Student: The only aromatic residue at this site is a tyrosine, on a loop rich in glycine and asparagine. It belongs to our target, a DUF523 domain-containing protein: MRIAVSACLIGENCKYSGGNNYSEKVIDYIKGNEVLPVCPEVLGGLPVPRESAEIVNGIVSHKDGTSVDKEFRKGAKKALETVKEQKIDLVILQSRSPSCGVNAIYDGSFSGKLISGKGVFADLLQKNGIKVIDVSDL

The starting binder is an antibody Fv: VH: QITLKESGPTLVKPTQTLTLTCTFSGFSLSTPGVSISWIRQPPGKALEWLASISWMGGESNNPSLKSRLTVTKDTSKNQVVLTMTNMDPVDTATYYCAREERPIGTPGGFDVWGQGTLVTVSS VL: DIQMTQSPSSLSTSVGDRVTITCRASQGISKFLAWYQQKPGKAPKLLIYAASKLQSGVASRFSGSGSGTDFTFTISSLQPEDVATYFCQQTDNTPYTFGQGTKLEIK

Structure prediction before any mutation:
């Protein structure tokens, strides 16, 4: 199969904090497949490190109210173009992220509260008929 | 053969802006998992990572130097450029560029280094 | 920032001896650790990545072990050409940070 994954899940230090979400479970799942790592936030021009973001009334924002929505959506579009071009069969995404969350996202209050919803990239993938799995559902 | 080479001035005055160029060959900075970093070493001291630029075009930087650093790439010339503003005598160091490749499933390291260039900051 | 503390800071031993250098991270870094050799006037050379994996072209007398916060670098039988300074480095989080180094000499 051709599988795209959130780059942080395979050890890329592209998280907002400068760390990663390395997952041995993801590594084992993708073994023997062609793999495309993606980070929509970095593709959209955001630096590492960067302030964390949540979706606030539909707009991706930092706690101080600064919008990064344009960067998130630009990066999601670039990532989608690559996913289509590479004919990706499946996308595995990091949980809860305002880009990549599939089942749940933070509610925009910066309080750790979760709601049902999708990140910008996850939503875009689904709208384009692309199969997406939240890493927590492996 | 993978190579990197640093070029730029070896002497700058305090407050001036340093611009260093890393010219590389034998690999593509567009390959997933590849990044190039700038790392410096003051005489007799530990290495300090400054900044990197990845295949995705993203800049990562050392927060302690964030306002002073810019890293850009020109893939048509196989070059990565570091700009560091407001130089001070404490910034005197050997400056290296180095490649990291993070193969899928494997944490990486800096596997190829340039020879380094000593930059002295003095009145 | 993740601090990397090496021990010892210097070491003098004989050809053929087993050499052990330790590195401690101020927080868990999984296996995201590399070891480098640096000779005077030269750039560092990567020896070990992912805590225990030997870089291509590196002699098998070099090895690494550990995970989390405590890591060990070993030279099984010291050779004259191994006189150098050795550094650990974490690759788990930016800024990437290096140990202060261990200067290895032959007595």
């Amino acid at each position: 199969m051709r599988i795209a994954v959130s780059a942080c899940l395979i050890g890329e230090n592209c998280k907002y904090s400068g760390g990663n979400n390395y997952s041995e479970k993801v590594i084992d799942y993708i073994k023997g497949n062609e793999v495309l790592p993606v980070c929509p936030e970095v593709l959209g021009g955001l630096p590492v490190p960067r302030e964390s973001a949540e979706i606030v009334n539909g707009i991706v924002s930092h706690k101080d109210g600064t919008s990064v929505d344009k960067e998130f959506r630009k990066g999601a579009k670039k990532a989608l173009e690559t996913v289509k071009e590479q004919k990706i069969d499946l996308v595995i995404l990091q949980s809860r992220s305002p880009s990549c969350g599939v089942n749940a996202i933070y509610d925009g209050s910066f309080s750790g509260k979760l709601i049902s919803g999708k990140g910008v990239f996850a939503d875009l993938l689904q709208k384009n008929g692309i199969k997406v799995i939240d890493v927590s559902d492996l | 053969q993978i190579t990197l080479k640093e070029s730029g001035p070896t002497l700058v005055k305090p407050t001036q802006t340093l611009t260093l160029t890393c010219t590389f060959s034998g690999f593509s900075l567009s390959t997933p998992g590849v990044s190039i970093s700038w790392i410096r070493q003051p005489p007799g001291k530990a290495l300090e990572w400054l900044a990197s630029i990845s295949w995705m075009g993203g800049e990562s930087n050392n927060p302690s130097l964030k306002s002073r650093l810019t890293v850009t790439k020109d893939t048509s010339k196989n070059q990565v450029v570091l700009t560091m503003t407001n130089m001070d005598p404490v910034d005197t160091a050997t400056y290296y560029c180095a490649r990291e490749e993070r193969p899928i499933g494997t944490p990486g390291g800096f596997d190829v280094w340039g020879q380094g260039t000593l930059v002295t900051v003095s009145s | 920032d993740i601090q990397m503390t090496q021990s010892p800071s210097s070491l003098s031993t004989s050809v053929g001896d087993r050499v052990t250098i330790t590195c401690r991270a101020s927080q868990g870094i999984s296996k995201f650790l590399a070891w480098y050799q640096q000779k005077p006037g030269k750039a560092p050379k990567l020896l070990i990545y992912a805590a225990s994996k030997l870089q291509s072209g590196v002699a098998s007398r070099f090895s690494g072990s550990g995970s989390g916060t405590d890591f060990t670098f070993t030279i099984s039988s010291l050779q004259p050409e191994d006189v150098a300074t050795y550094f650990c480095q974490q690759t788990d989080n930016t800024p990437y940070t290096f140990g202060q180094g261990t200067k290895l000499e032959i007595k």

Tutor: Every structure and binding outcome we discuss is computed, not measured. H: and L: mark the antibody's heavy and light chains, each numbered sequentially, and unprefixed residues are the target's.

Student: H:Trp55 rests against Pro37. What does H:Trp55 to Tyr do?

Tutor: Predicted affinity rises, and this mutant becomes the working design. The tyrosine lies against Glu12 and hydrogen-bonds to it, while H:Met56 gains contact with Val38. A hydroxyl probably suits this acidic neighbor.

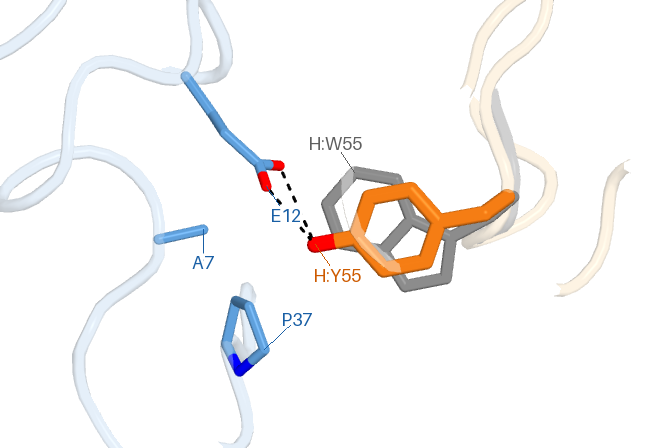
H:Trp55 to Tyr near Glu12 and Pro37, with the old side chain gray, the new one orange and target residues blue. Each close-up shows one of several predicted models, with close polar atoms joined by dashes; the text goes by what most predictions agree on, which may be fewer bonds.

Student: H:Ser60 touches Val48, L:Phe32 touches Gly11 and Tyr22, and L:Asp92 and L:Tyr96 hydrogen-bond to Asn20 and Asn13, respectively. What about combining H:Ser60 to Lys, L:Phe32 to Leu, L:Asp92 to Ser and L:Tyr96 to Ser?

Tutor: That is predicted to be very harmful. The lysine bonds to Asn13's backbone, but the leucine only grazes Asn20, L:Ser92 keeps just its backbone bond, and L:Ser96 has no stable partner. The light-chain losses likely outweigh the gains, though this mutant cannot apportion blame.

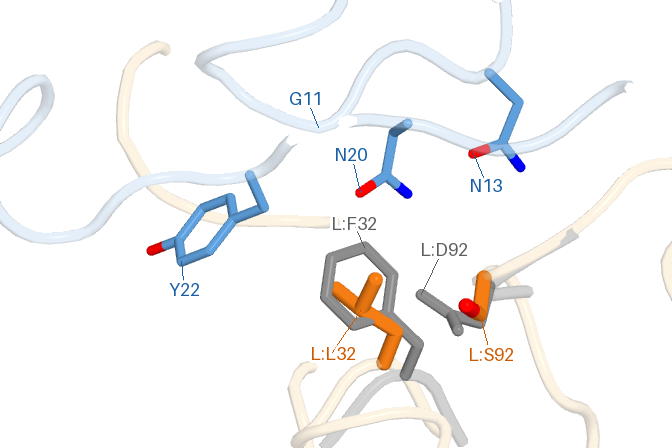
L:Asp92 to Ser and L:Phe32 to Leu, with Gly11, Asn13, Asn20 and Tyr22.

Student: Suppose H:Ser60 to Ala, beside Val48, comes with L:Ser30 to Lys, where the serine has no lasting contact.

Tutor: The pair is computed to be favorable, and both join the working design. Alanine still touches Val48, while lysine hydrogen-bonds to Asn20 and lies against Tyr22. Its long reach may explain the gain, but the alanine could contribute too.

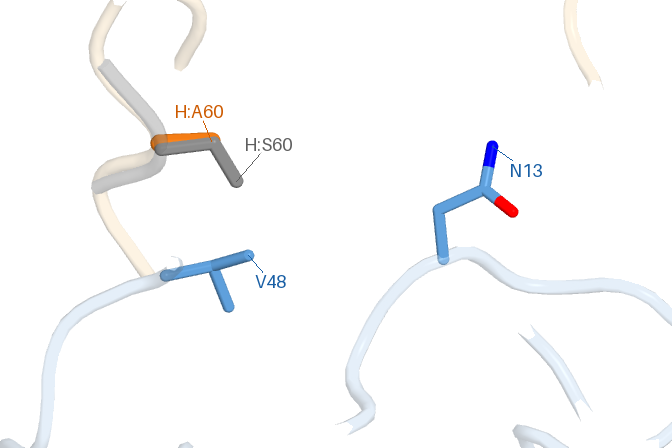
H:Ser60 to Ala, with Asn13 and Val48.

Student: L:Asp92 bonds to Asn20 through both backbone and side chain. How does L:Asp92 to Thr fare?

Tutor: Predicted affinity falls. Only the backbone bond survives, and L:Lys30 loses Asn20 and Tyr22. The aspartate may have both engaged the target and positioned that lysine.

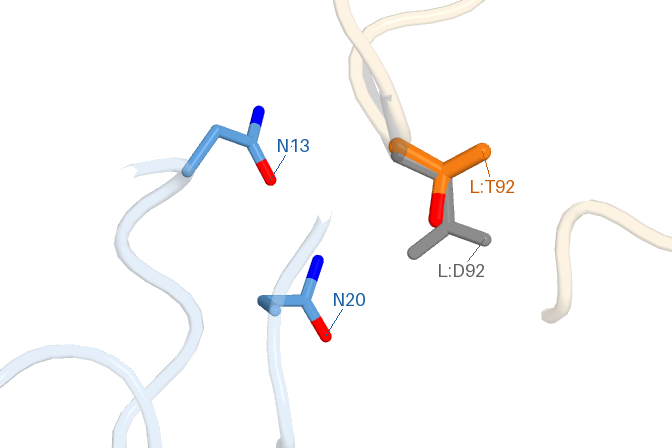
L:Asp92 to Thr, with Asn13 and Asn20.

Student: L:Phe32 now sits against Gly11, Asn20 and Tyr22. What about L:Phe32 to Leu alone?

Tutor: Predicted affinity is much lower. Leucine merely brushes Asn20, L:Lys30 loses its contacts, and the backbone bond from H:Gly105 to Tyr22 disappears. The broad, flat ring seems to support contacts from both chains.

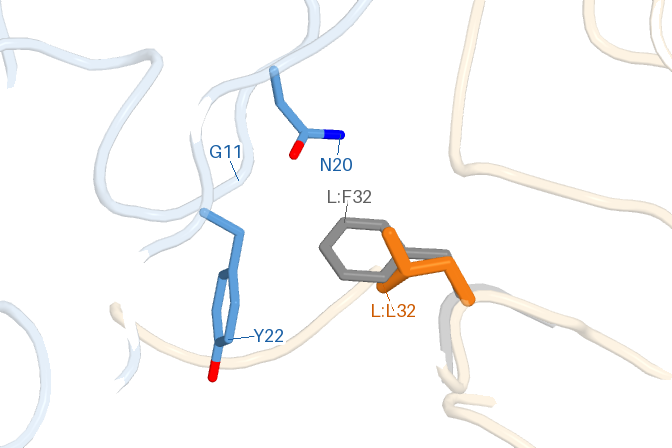
L:Phe32 to Leu, with Gly11, Asn20 and Tyr22.

Student: And L:Lys30 to Ser with L:Asp92 to Gln? Both existing residues bond to Asn20, and the lysine also touches Tyr22.

Tutor: Together they are computed to be unfavorable. Serine makes no steady contact, glutamine only skims the loop, and L:Phe32 loses Gly11. L:Asn93 gains a bond to Ser17's backbone, apparently too little to replace those to Asn20.

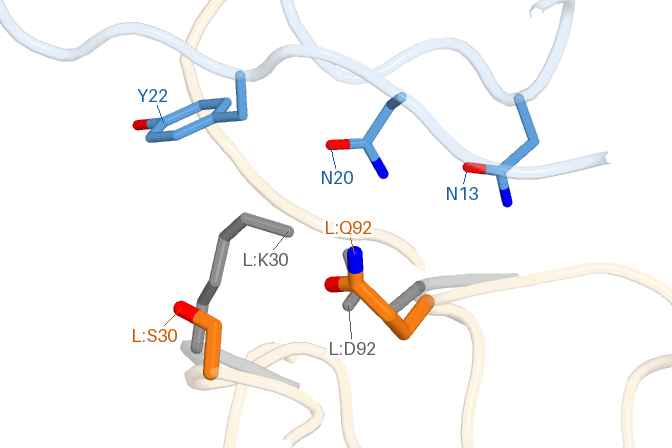
L:Asp92 to Gln and L:Lys30 to Ser, with Asn13, Asn20 and Tyr22.

Student: L:Asn93 hydrogen-bonds to Gly19's backbone. What happens with L:Asn93 to Tyr?

Tutor: It is predicted to be harmless but no improvement, so asparagine stays. Tyrosine leans on Gly19 without the hydrogen bond, suggesting that bond adds little.

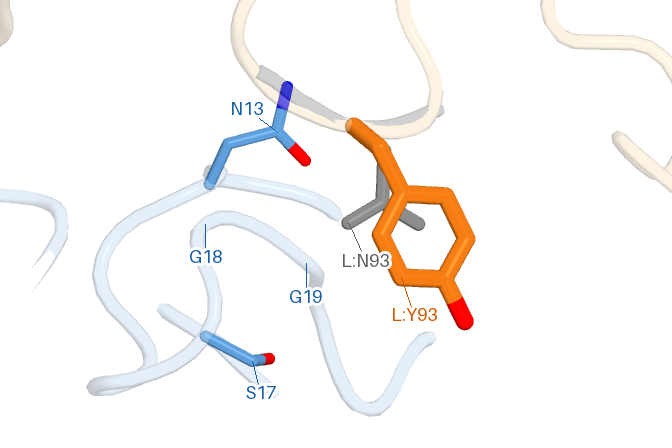
L:Asn93 to Tyr, with Ser17, Gly18 and Gly19.

Student: H:Gly33 grazes Glu12, and L:Phe32 still meets Gly11, Asn20 and Tyr22. What of H:Gly33 to Glu plus L:Phe32 to Met?

Tutor: Predicted affinity falls. The glutamate touches Pro37 but brings its negative charge near Glu12. Methionine keeps Asn20 and Tyr22 but misses Gly11, and H:Gly105 loses its bond to Tyr22. Charge repulsion, the missing ring or both could be responsible.

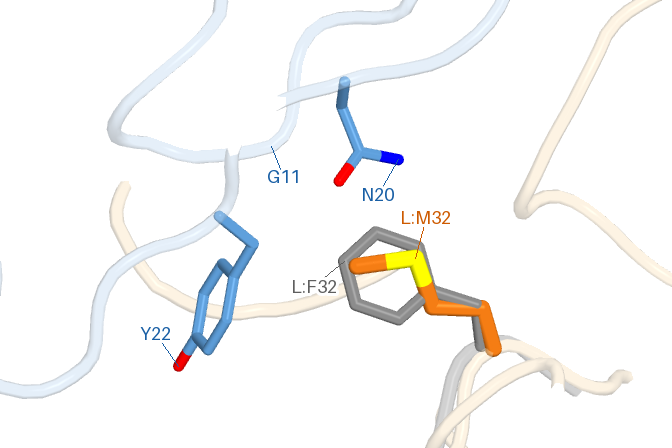
L:Phe32 to Met, with Gly11, Asn20 and Tyr22.

Student: H:Pro32 touches Pro37, H:Arg102 bonds to Gly11's backbone, H:Thr106 has no stable contact, and L:Asp92 bonds to Asn20. How about H:Pro32 to Ile, H:Arg102 to Met, H:Thr106 to Ile and L:Asp92 to Asn together?

Tutor: The set is predicted to be helpful, and all four enter the working design. H:Ile32 keeps Pro37, H:Met102 lies across Gly11 and Glu12, and H:Ile106 still lacks a target partner. L:Asn92 preserves the bonding to Asn20, while L:Asn93 gains a bond to Ser17's backbone. Added packing with the Asn20 bonds intact may be the reason, but no substitution can be credited alone.

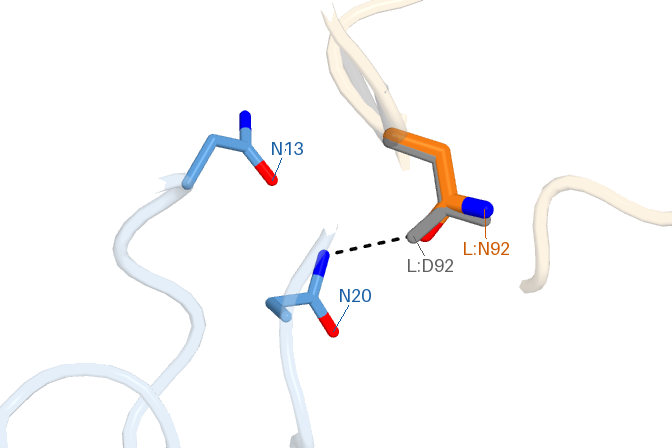
L:Asp92 to Asn, with Asn13 and Asn20.

Student: L:Lys30 contacts Asn20 and Tyr22, and L:Asn92 bonds to Asn20. What if both revert, L:Lys30 to Ser and L:Asn92 to Asp?

Tutor: Predicted affinity is lower. Aspartate keeps the bonds to Asn20, but serine replaces neither lysine contact, and L:Asn93 loses Ser17. That fits a useful role for the lysine without isolating it.

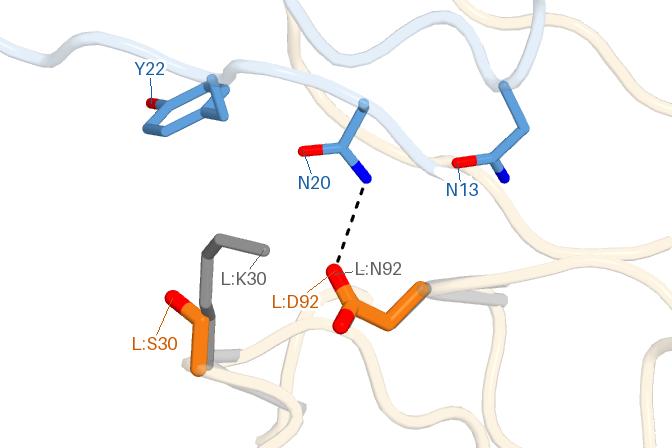
L:Asn92 to Asp and L:Lys30 to Ser, with Asn13, Asn20 and Tyr22.

Student: H:Met56 nestles against Val38, Cys39 and Leu43, and H:Ile104 against Ile10, Val35 and Pro37. What follows from H:Met56 to Leu with H:Ile104 to Gln?

Tutor: Predicted affinity falls sharply. Leucine keeps Cys39 but shifts toward Ala7, Glu12 and Cys14, and glutamine scarcely reaches Ile27. H:Gly105 and L:Phe32 also lose contacts. Both hydrophobic patches seem poorly served, one by a branched shape and the other by a polar amide, though their shares are unknown.

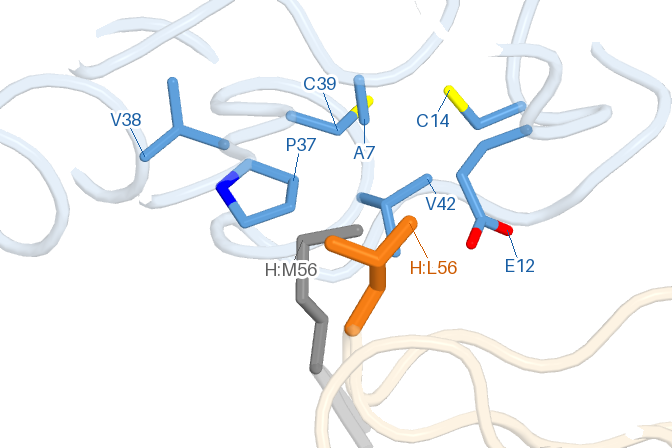
H:Met56 to Leu, with Ala7, Glu12, Cys14, Val38 and Cys39.

Student: L:Thr94 pairs backbone to backbone with Gly18. Does L:Thr94 to His matter?

Tutor: Predicted affinity is about the same, so threonine stays. Histidine keeps that bond and adds packing against Asn13 and Gly18. The main chain probably does the work here.

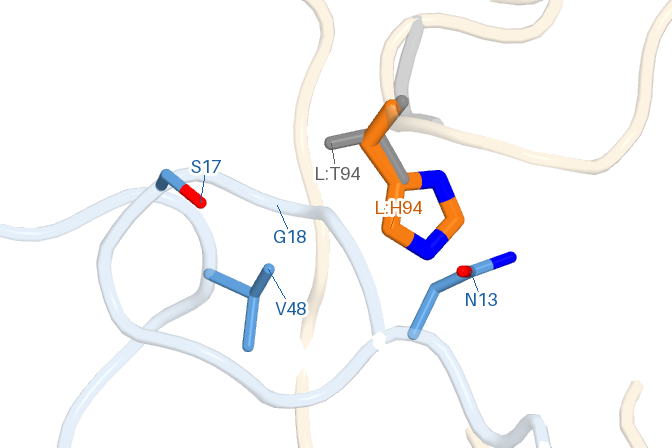
L:Thr94 to His, with Asn13, Ser17, Gly18 and Val48.

Student: H:Tyr55 touches and hydrogen-bonds to Glu12. What about H:Tyr55 to Lys?

Tutor: It is computed to be strongly unfavorable. Despite its opposite charge, lysine settles on neither Glu12 nor any other target residue, and H:Met102 loses Glu12 too. A rigid ring presumably holds a polar group in place as a flexible chain cannot.

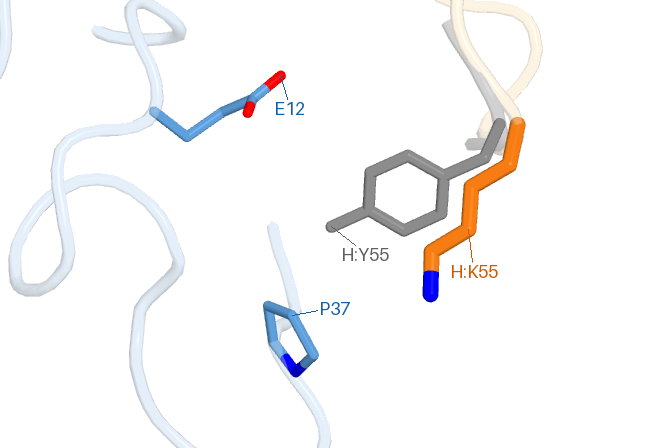
H:Tyr55 to Lys, with Glu12 and Pro37.

Student: L:Asn93 now bonds to the backbones of Ser17 and Gly19 and touches Gly18 and Gly19. How does L:Asn93 to Gly do?

Tutor: It is computed to be neutral and is not kept. Glycine only brushes Asn13, Gly18 and Gly19, so the contacts alone don't explain the tolerance.

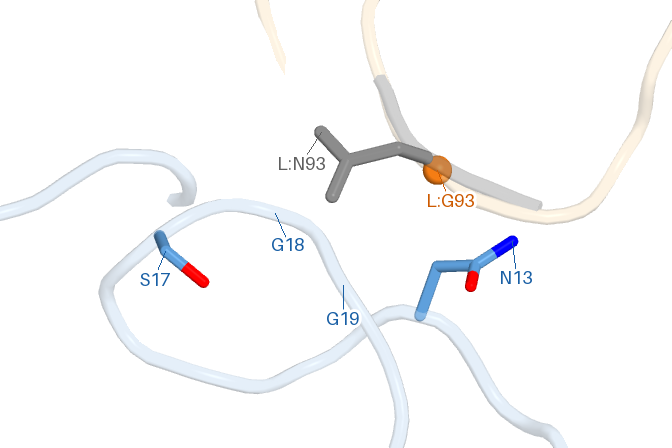
L:Asn93 to Gly, with Asn13, Ser17, Gly18 and Gly19.

Student: And from those same contacts, L:Asn93 to Gln?

Tutor: Predicted affinity again holds level, and the working design is unchanged. Glutamine rests on Gly19 without the hydrogen bonds. Perhaps those bonds barely repay the cost of displacing water, which would fit tyrosine and glycine too.

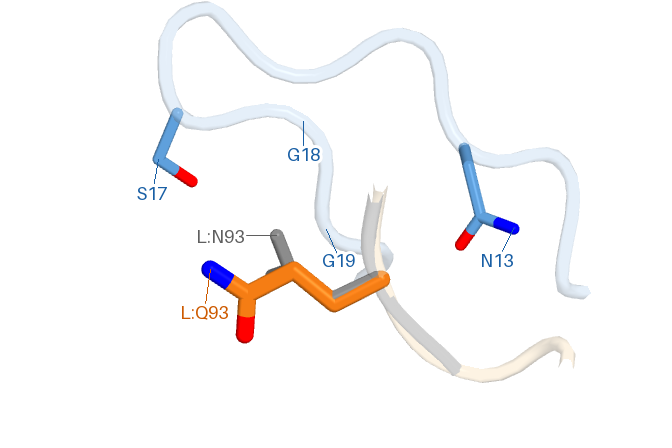
L:Asn93 to Gln, with Ser17, Gly18 and Gly19.

Student: Which design comes out best overall?

Tutor: The one carrying H:Ile32, H:Tyr55, H:Ala60, H:Met102, H:Ile106, L:Lys30 and L:Asn92. Its predicted affinity is far higher than the starting design's, and its interface is modelled with confidence. Its sequence is: VH: QITLKESGPTLVKPTQTLTLTCTFSGFSLSTIGVSISWIRQPPGKALEWLASISYMGGEANNPSLKSRLTVTKDTSKNQVVLTMTNMDPVDTATYYCAREEMPIGIPGGFDVWGQGTLVTVSS VL: DIQMTQSPSSLSTSVGDRVTITCRASQGIKKFLAWYQQKPGKAPKLLIYAASKLQSGVASRFSGSGSGTDFTFTISSLQPEDVATYFCQQTNNTPYTFGQGTKLEIK

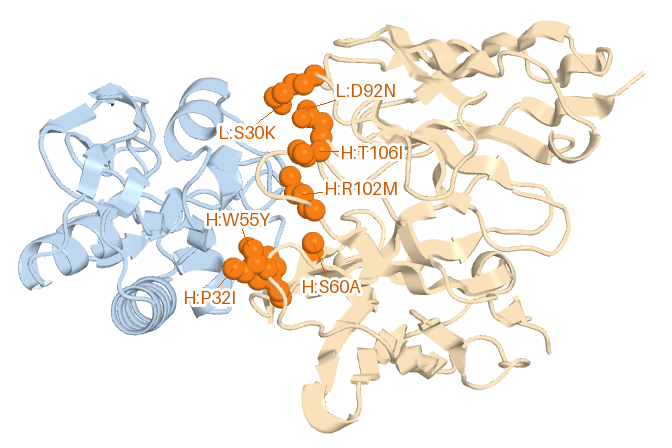
The whole final complex, with the target pale blue, the binder pale orange and side chains that differ from the start as orange spheres.

Student: So what does this target want from a binder?

Tutor: The predictions favor two aromatic anchors: phenylalanine at L:32 against Gly11, Asn20 and Tyr22, and tyrosine at H:55 on Glu12. Around Asn20 they favor asparagine or aspartate at L:92, probably with lysine at L:30. Combined substitutions suggest, less directly, keeping hydrophobic H:Met56 and H:Ile104 on their patches and L:Tyr96 bonded to Asn13.

Backbone hydrogen bonds complete the modelled interface, joining H:Glu59 and H:Asn61 to Val48, H:Gly105 to Tyr22, L:Thr91 to Asn13 and L:Thr94 to Gly18. L:93 tolerates varied side chains, and L:94 accepts histidine. The predictions argue against replacing either anchor with a nonaromatic side chain or giving up side-chain bonds to Asn20 and, more tentatively, against an acid beside Glu12 or a polar residue at H:104.